User: How does this nanobody sit on its target, an acyl carrier protein from Streptomyces?

Target: MGKAYGVVADILVGKFQFTEGELSPGATLEEIDLDSLGRVEFALTLRESTGVPFGDDQITLDTTLGEIADAVEAAWGAGTAVAPR

Starting nanobody: QVQLQESGGGLVQAGGSLRLSCAASGNFDKILRMGWYRQAPGKERELVASITSGGSTKYADSVKGRFTISRDNAKNTVYLQMNSLKPEDTAVYYCAARVVSFLGGGGPIVSLSDYWGQGTQVTVSS

Co-folded model of the target and the binder:
Amino acid sequence: MGKAYGVVADILVGKFQFTEGELSPGATLEEIDLDSLGRVEFALTLRESTGVPFGDDQITLDTTLGEIADAVEAAWGAGTAVAPR
Amino acid sequence: QVQLQESGGGLVQAGGSLRLSCAASGNFDKILRMGWYRQAPGKERELVASITSGGSTKYADSVKGRFTISRDNAKNTVYLQMNSLKPEDTAVYYCAARVVSFLGGGGPIVSLSDYWGQGTQVTVSS
Repeated sequence: MGKAYGVVADILVGKFQFTEGELSPGATLEEIDLDSLGRVEFALTLRESTGVPFGDDQITLDTTLGEIADAVEAAWGAGTAVAPR
Repeated sequence: QVQLQESGGGLVQAGGSLRLSCAASGNFDKILRMGWYRQAPGKERELVASITSGGSTKYADSVKGRFTISRDNAKNTVYLQMNSLKPEDTAVYYCAARVVSFLGGGGPIVSLSDYWGQGTQVTVSS
């Protein structure tokens, strides 16, 4: 688990009033009960905090917190690899 | 576009074992999770086991201690070792993968996609 998970958890704790005990890398957005408005606000906050935009509808009820974090880290690793080699 | 190819299903007597395999191929940036789901006639598809790219696993309560999921990252292949099989395990078993892709344009826009295999029948006779 990399630094992106900490960002995900900080957003949920700080902006959405979750406790750290409610969060885990395996928890889905449905399992933590983040509603549709909350998912939109989360996605916007995540983009602002990480610089990584998710496409529309890519953060869904069955997406886990760990998957979101892993996708962010993959994007960070790919951020300078626009040109081949 | 990701393709998943299952193998290893079949007919087995109760108490026996089977090993399922699922190989992923195609264009993707990273596979975040691979796993197995099953669907028995008249029932909804349910998670059996999954494994993340980091090696974390999940199992349905009904298979804990009997089934083991593992993976070979070099081959993009996931395995399900099914031991102590019961008639209740009879189902079509589907491989699934969640992958990340980056859309073009102004930078890496994350797209998460789920892909499914065609399914392999597992039948456990009493």

Model: All structures and binding effects here are computed, and none is an experimental result. Numbering is sequential along each chain, with no antibody scheme.

The binder's L32, V100 and F102 lie along the target helix spanning E67 to A78. Binder R33 forms a salt bridge with target E67, and binder R98 bridges both D62 and E67. Further along CDR3, V110 pairs backbones with target P53 and G55, while S111 and L112 hydrogen-bond to target Q58. This design is our first reference.

User: What does L112I in CDR3 do?

Model: Predicted binding is unchanged. Isoleucine keeps the backbone hydrogen bond to target Q58, and binder V110 gains packing on target V52 and P53, without net benefit.

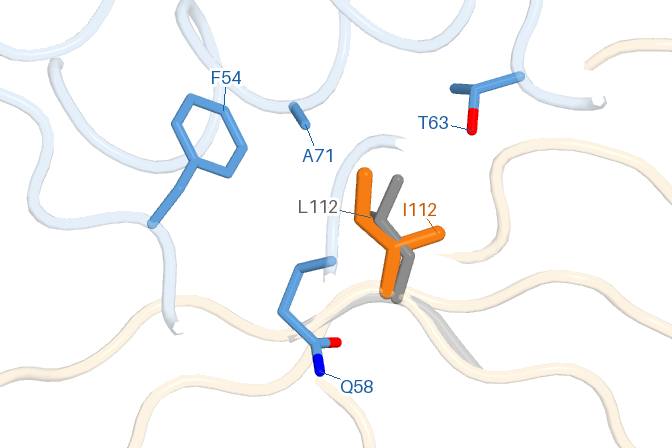
L112I near target F54, Q58, T63 and A71, with the old side chain gray, the new one orange and target residues blue. Dashes in these pictures mark polar contacts in a single prediction; some don't hold up in repeat predictions, and the text doesn't count them.

User: What about S53L, V110L, S111T and D114G together?

Model: They are predicted to impair binding. The variant has no reliable placement, so its contacts are unknown. Larger side chains at binder 110 and 111 might disturb the pairing with the target loop, but no mutation is isolated.

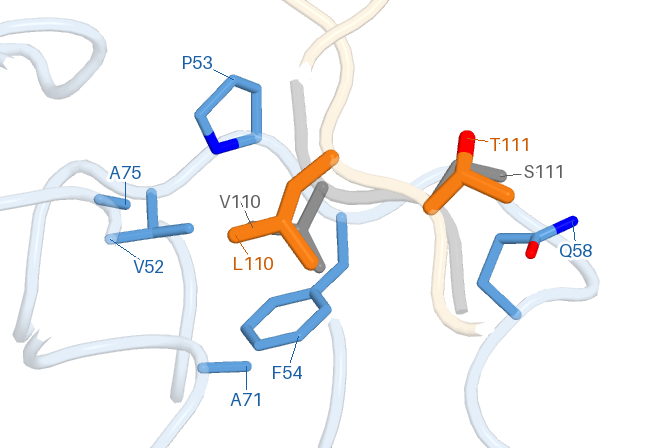
V110L and S111T beside target P53, F54 and Q58.

User: And V110S with D114E?

Model: The calculation strongly disfavors the pair, and the docking becomes uncertain. Serine would give up valine's hydrophobic packing on target F54, while glutamate keeps a negative charge that could approach target D62. Either may contribute.

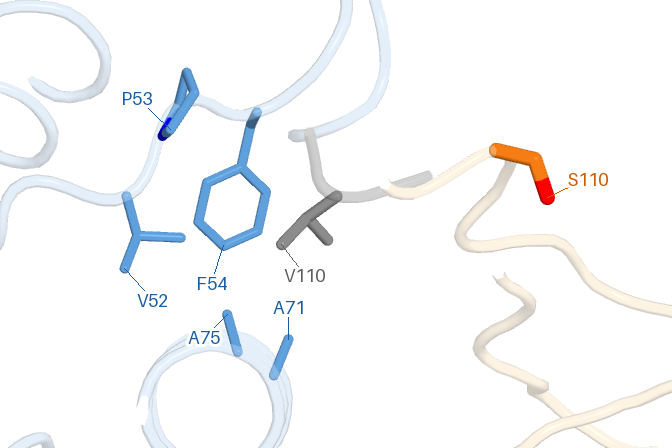
V110S near target V52, P53 and F54, with the variant laid onto the earlier design's pose.

User: How does I109R fare?

Model: Predicted binding is reduced. The isoleucine only grazes target P53, F54 and G55. A charged side chain may suit that uncharged stretch poorly, though no dependable structure shows it.

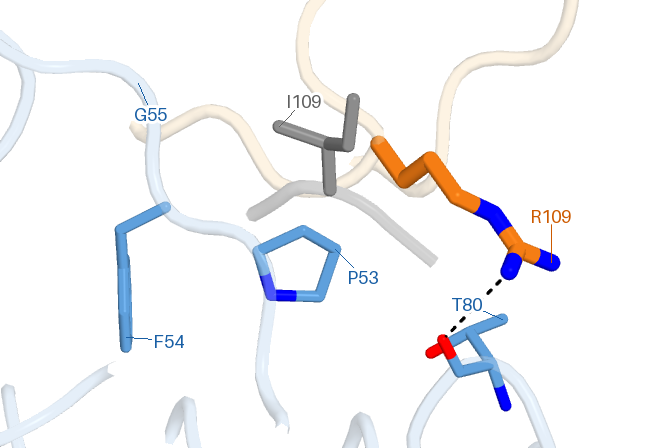
I109R beside target P53, F54 and G55.

User: Suppose we combine K30V, R33K, F102Y and D114H.

Model: The combination is predicted to be deleterious, and its position on the target is unresolved. Lysine could weaken the salt bridge to target E67, and tyrosine brings a hydroxyl toward the target's alanines, but these effects cannot be separated.

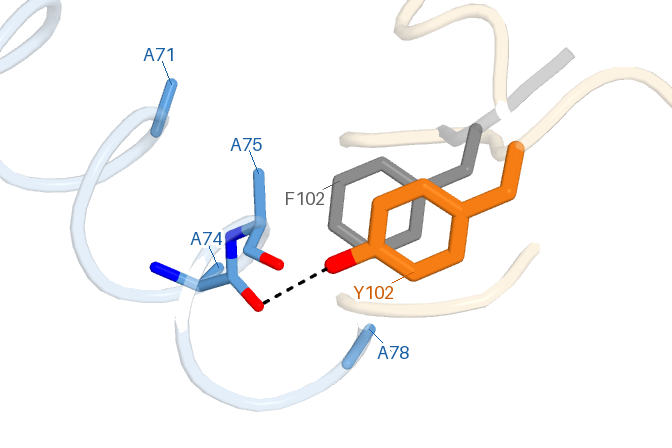
F102Y near target A74, A75 and A78.

User: What happens with R98L, P108T, I109F and S113A?

Model: The modelled interface deteriorates, with no trustworthy arrangement emerging. R98L is a plausible cause, since leucine cannot form salt bridges with target D62 and E67, whereas the other three positions have little or no contact to lose.

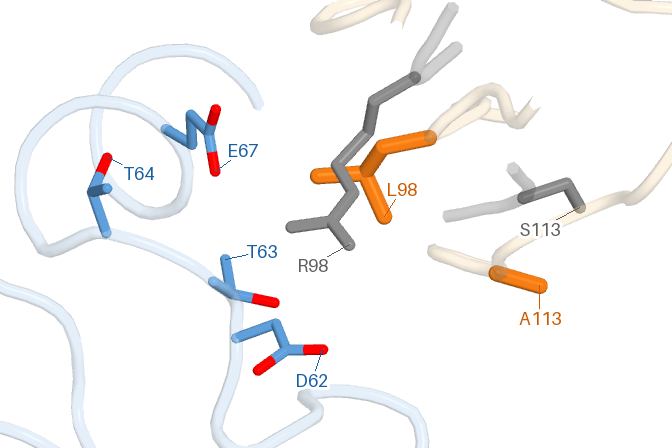
R98L and S113A with target D62, T63, T64 and E67.

User: And R98G alone?

Model: It is predicted to impair binding severely. Glycine removes the side chain that pairs with both target acids and hydrogen-bonds to the D62 backbone. The complex no longer settles convincingly, suggesting that this positive charge anchors it.

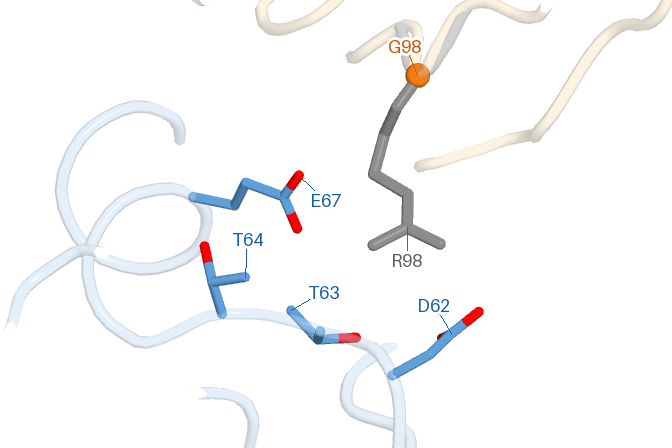
R98G near target D62 and E67, with the variant overlaid on the earlier design's pose.

User: What of D29L, P108T, I109F and S111D?

Model: Together they are predicted to be neutral. Binder L29 reaches target A78, D111 keeps the hydrogen bond to Q58, and T108 and F109 remain peripheral. Binder V110 gains packing while F102 loses target A75, so gains and losses may cancel.

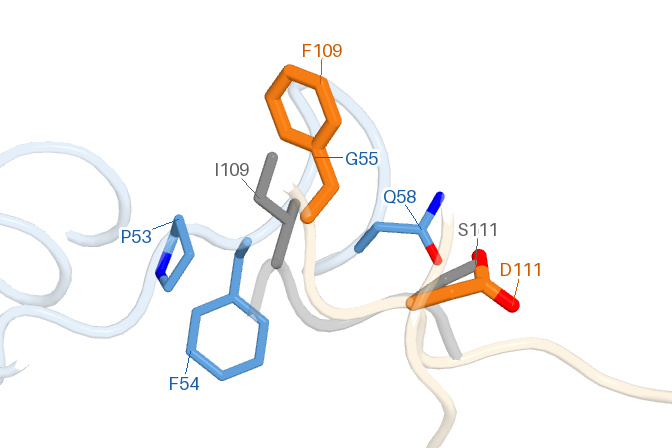
I109F and S111D beside target P53, F54, G55 and Q58.

User: How about I31L, R98K, I109T and L112I?

Model: Predicted binding is improved, and this variant becomes the reference. Binder I112 now packs on target F54 and A71. K98 keeps the salt bridge to D62 but loses E67, and binder R33 picks up the D62 backbone. V110 packs more broadly, S111 loses its hydrogen bond, and L31 and T109 make little or no contact. L112I alone is neutral, so the gain seems to need at least one of the other mutations.

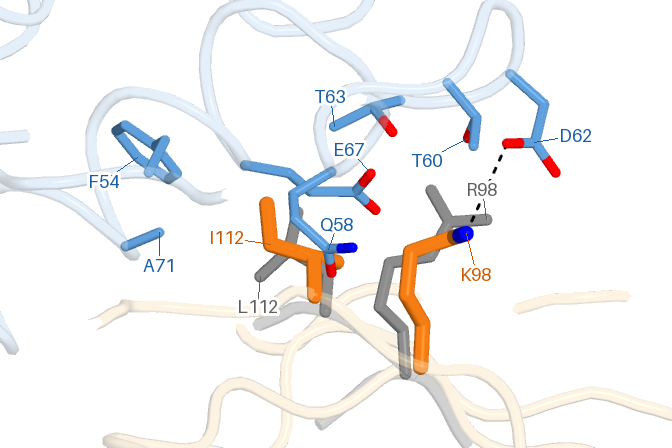
R98K and L112I among target F54, Q58, D62, E67 and A71.

User: From there, what does V100I do?

Model: It is strongly disfavored by the calculation. Valine rests against target A71, and one extra carbon leaves the binder without a credible fit. Space against this helix is probably tight.

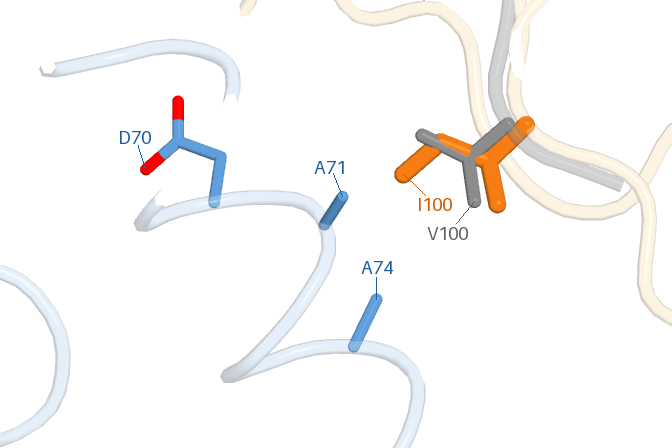
V100I facing target D70, A71 and A74.

User: And L32R, R33M, K58N and K98R?

Model: Predicted binding is sharply reduced, and no clear binding mode remains. Methionine cannot keep binder R33's salt bridge to target E67, nor asparagine the one from binder K58 to target E31. Leucine's packing on E67 is also at risk, so the blame cannot be assigned.

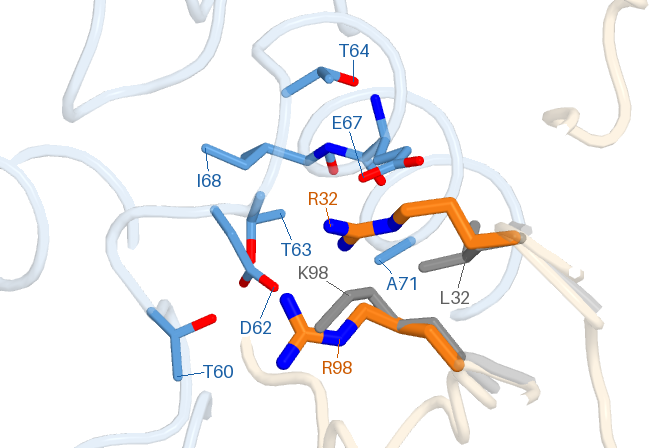
L32R and K98R near target D62 and E67, with the variant placed on the earlier design's pose.

User: What about K98R by itself?

Model: It is predicted to be neutral. Arginine regains the salt bridge to target E67 and the hydrogen bond to the D62 backbone, yet lysine does as well. The charge pairing with D62, common to both, seems to be what counts.

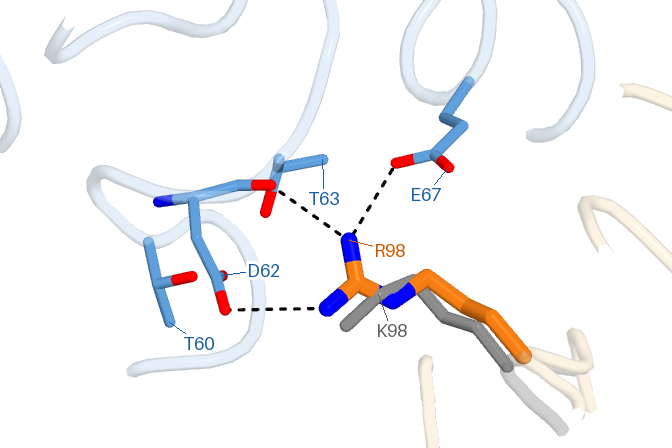
K98R beside target T60, D62, T63 and E67.

User: What does L31P in CDR1 change?

Model: It is predicted to impair binding. Neither residue holds a steady contact, but binder V110 loses its backbone hydrogen bond to target G55. Proline may reshape CDR1 and indirectly shift CDR3.

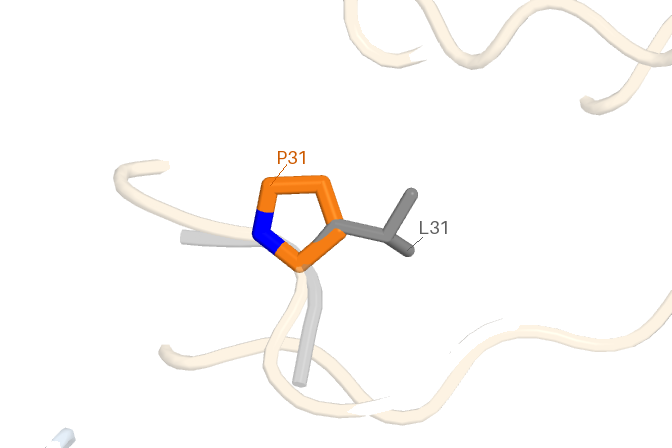
L31P, with no target residue close enough to be drawn.

User: How do L31I, P108Y, I112L and S113G fare?

Model: The calculation disfavors them and cannot place the binder with confidence. Reverting to leucine at 112 may cost the packing on target F54 and A71, although the other mutations could matter as much.

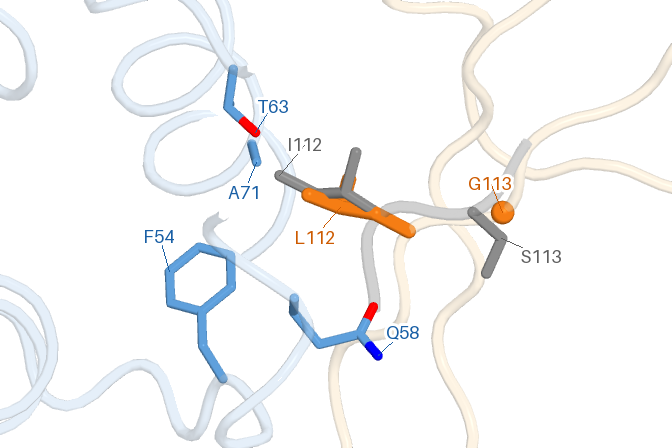
I112L and S113G near target F54, Q58, T63 and A71.

User: And D29L with P108G?

Model: The modelled interface improves greatly, making this the reference. Binder L29 packs on target A75, where aspartate had no steady contact, and T109 settles against target G55. Binder F102 leaves A74, A75 and A78. Leucine suits that alanine-rich surface, and glycine may let CDR3 relax. Neither earns sole credit, especially as D29L also appears in an earlier neutral variant.

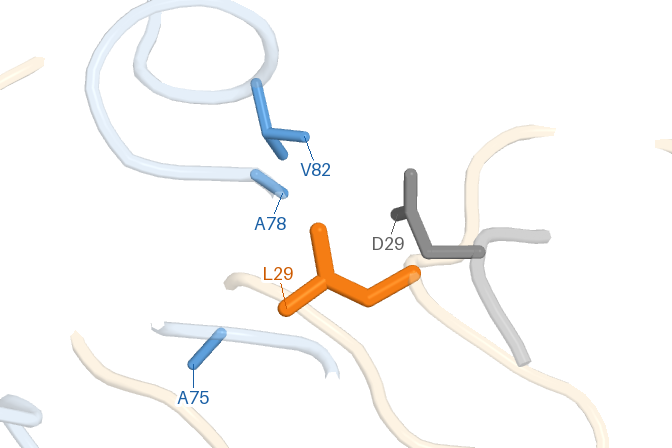
D29L near target A75, A78 and V82.

User: What follows from L32Y and R33K?

Model: The pair is predicted to be highly deleterious, leaving the binder's orientation in doubt. Both original residues touch target E67. Tyrosine may be too bulky there, and lysine may fail to reach both E67 and the D62 backbone as arginine does.

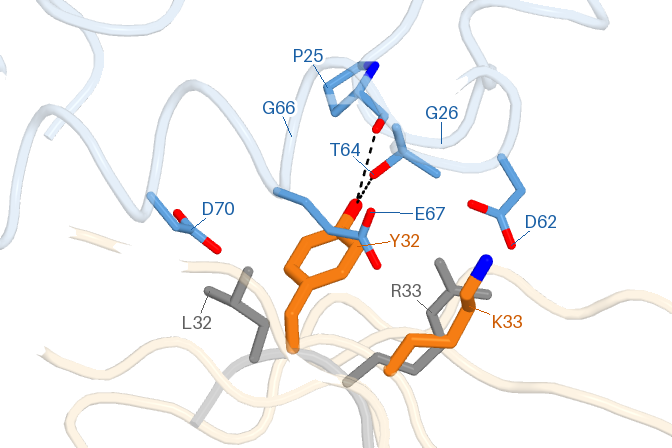
L32Y and R33K around target D62, E67 and D70.

User: What about S111Q?

Model: Predicted binding is unchanged. Glutamine packs on target Q58 as serine does, so the longer polar side chain appears to add nothing.

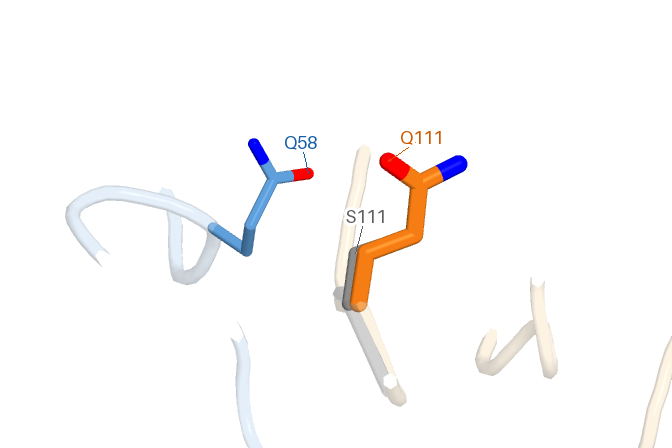
S111Q beside target Q58.

User: And L32G?

Model: The modelled interface deteriorates markedly. Glycine loses the packing on target E67. Binder L29 also leaves A75, and I112 loses T63 and its backbone bond to Q58. New contacts from binder K30 to D70 and K98 to E67 do not compensate. The leucine apparently helps seat both loops.

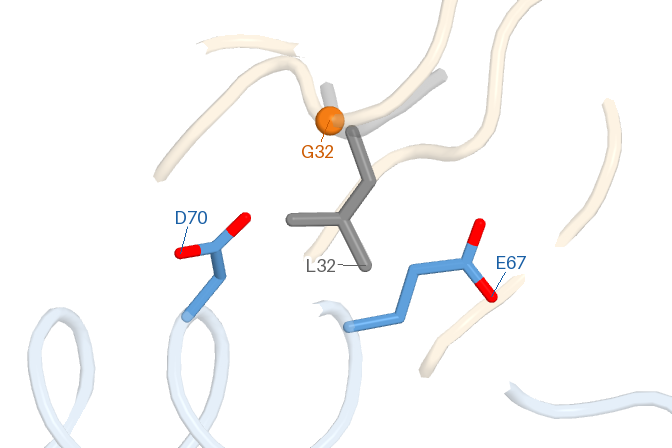
L32G near target E67 and D70.

User: What does T109Y do?

Model: It is predicted to improve binding and is carried forward. Threonine packs only on target G55, while tyrosine also reaches Q58. A flat ring plausibly lies well over a glycine, where no side chain obstructs it.

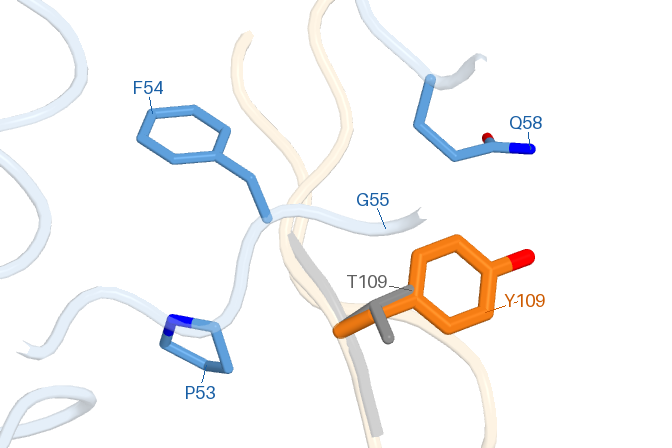
T109Y beside target P53, F54, G55 and Q58.

User: Which design is best overall, and what does this target want?

Model: The best is that T109Y variant: QVQLQESGGGLVQAGGSLRLSCAASGNFLKLLRMGWYRQAPGKERELVASITSGGSTKYADSVKGRFTISRDNAKNTVYLQMNSLKPEDTAVYYCAAKVVSFLGGGGGYVSISDYWGQGTQVTVSS

It differs from the start by D29L, I31L, R98K, P108G, I109Y and L112I. Its interface is confidently modelled, and its predicted binding is much improved.

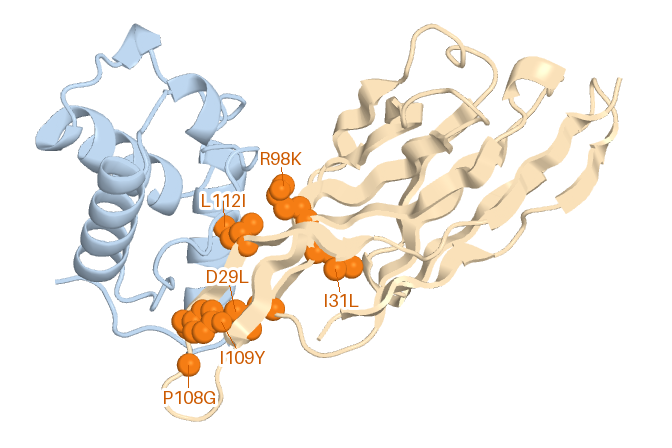
The final complex, with the target pale blue, the binder pale orange and side chains that differ from the start as orange spheres.

The predictions favor positive charge facing target D62 and E67, supplied by lysine or arginine at binder 98 and by R33. Against the target helix, they favor modest hydrophobic side chains: binder L32 on E67, V100 on A71 and L29 on A75, the last best paired with G108.

Along the target loop, the preferred design pairs backbones through binder V110 and I112, both packing on target F54, with Y109 covering G55 and Q58. Binder 111 accepts serine or glutamine.

The calculation argues against removing the charge at binder 98, stripping the side chain at 32, enlarging 100, or placing arginine at 109 or proline at 31. Replacing R33 or V110 also fares poorly, though that evidence comes only from combined mutations.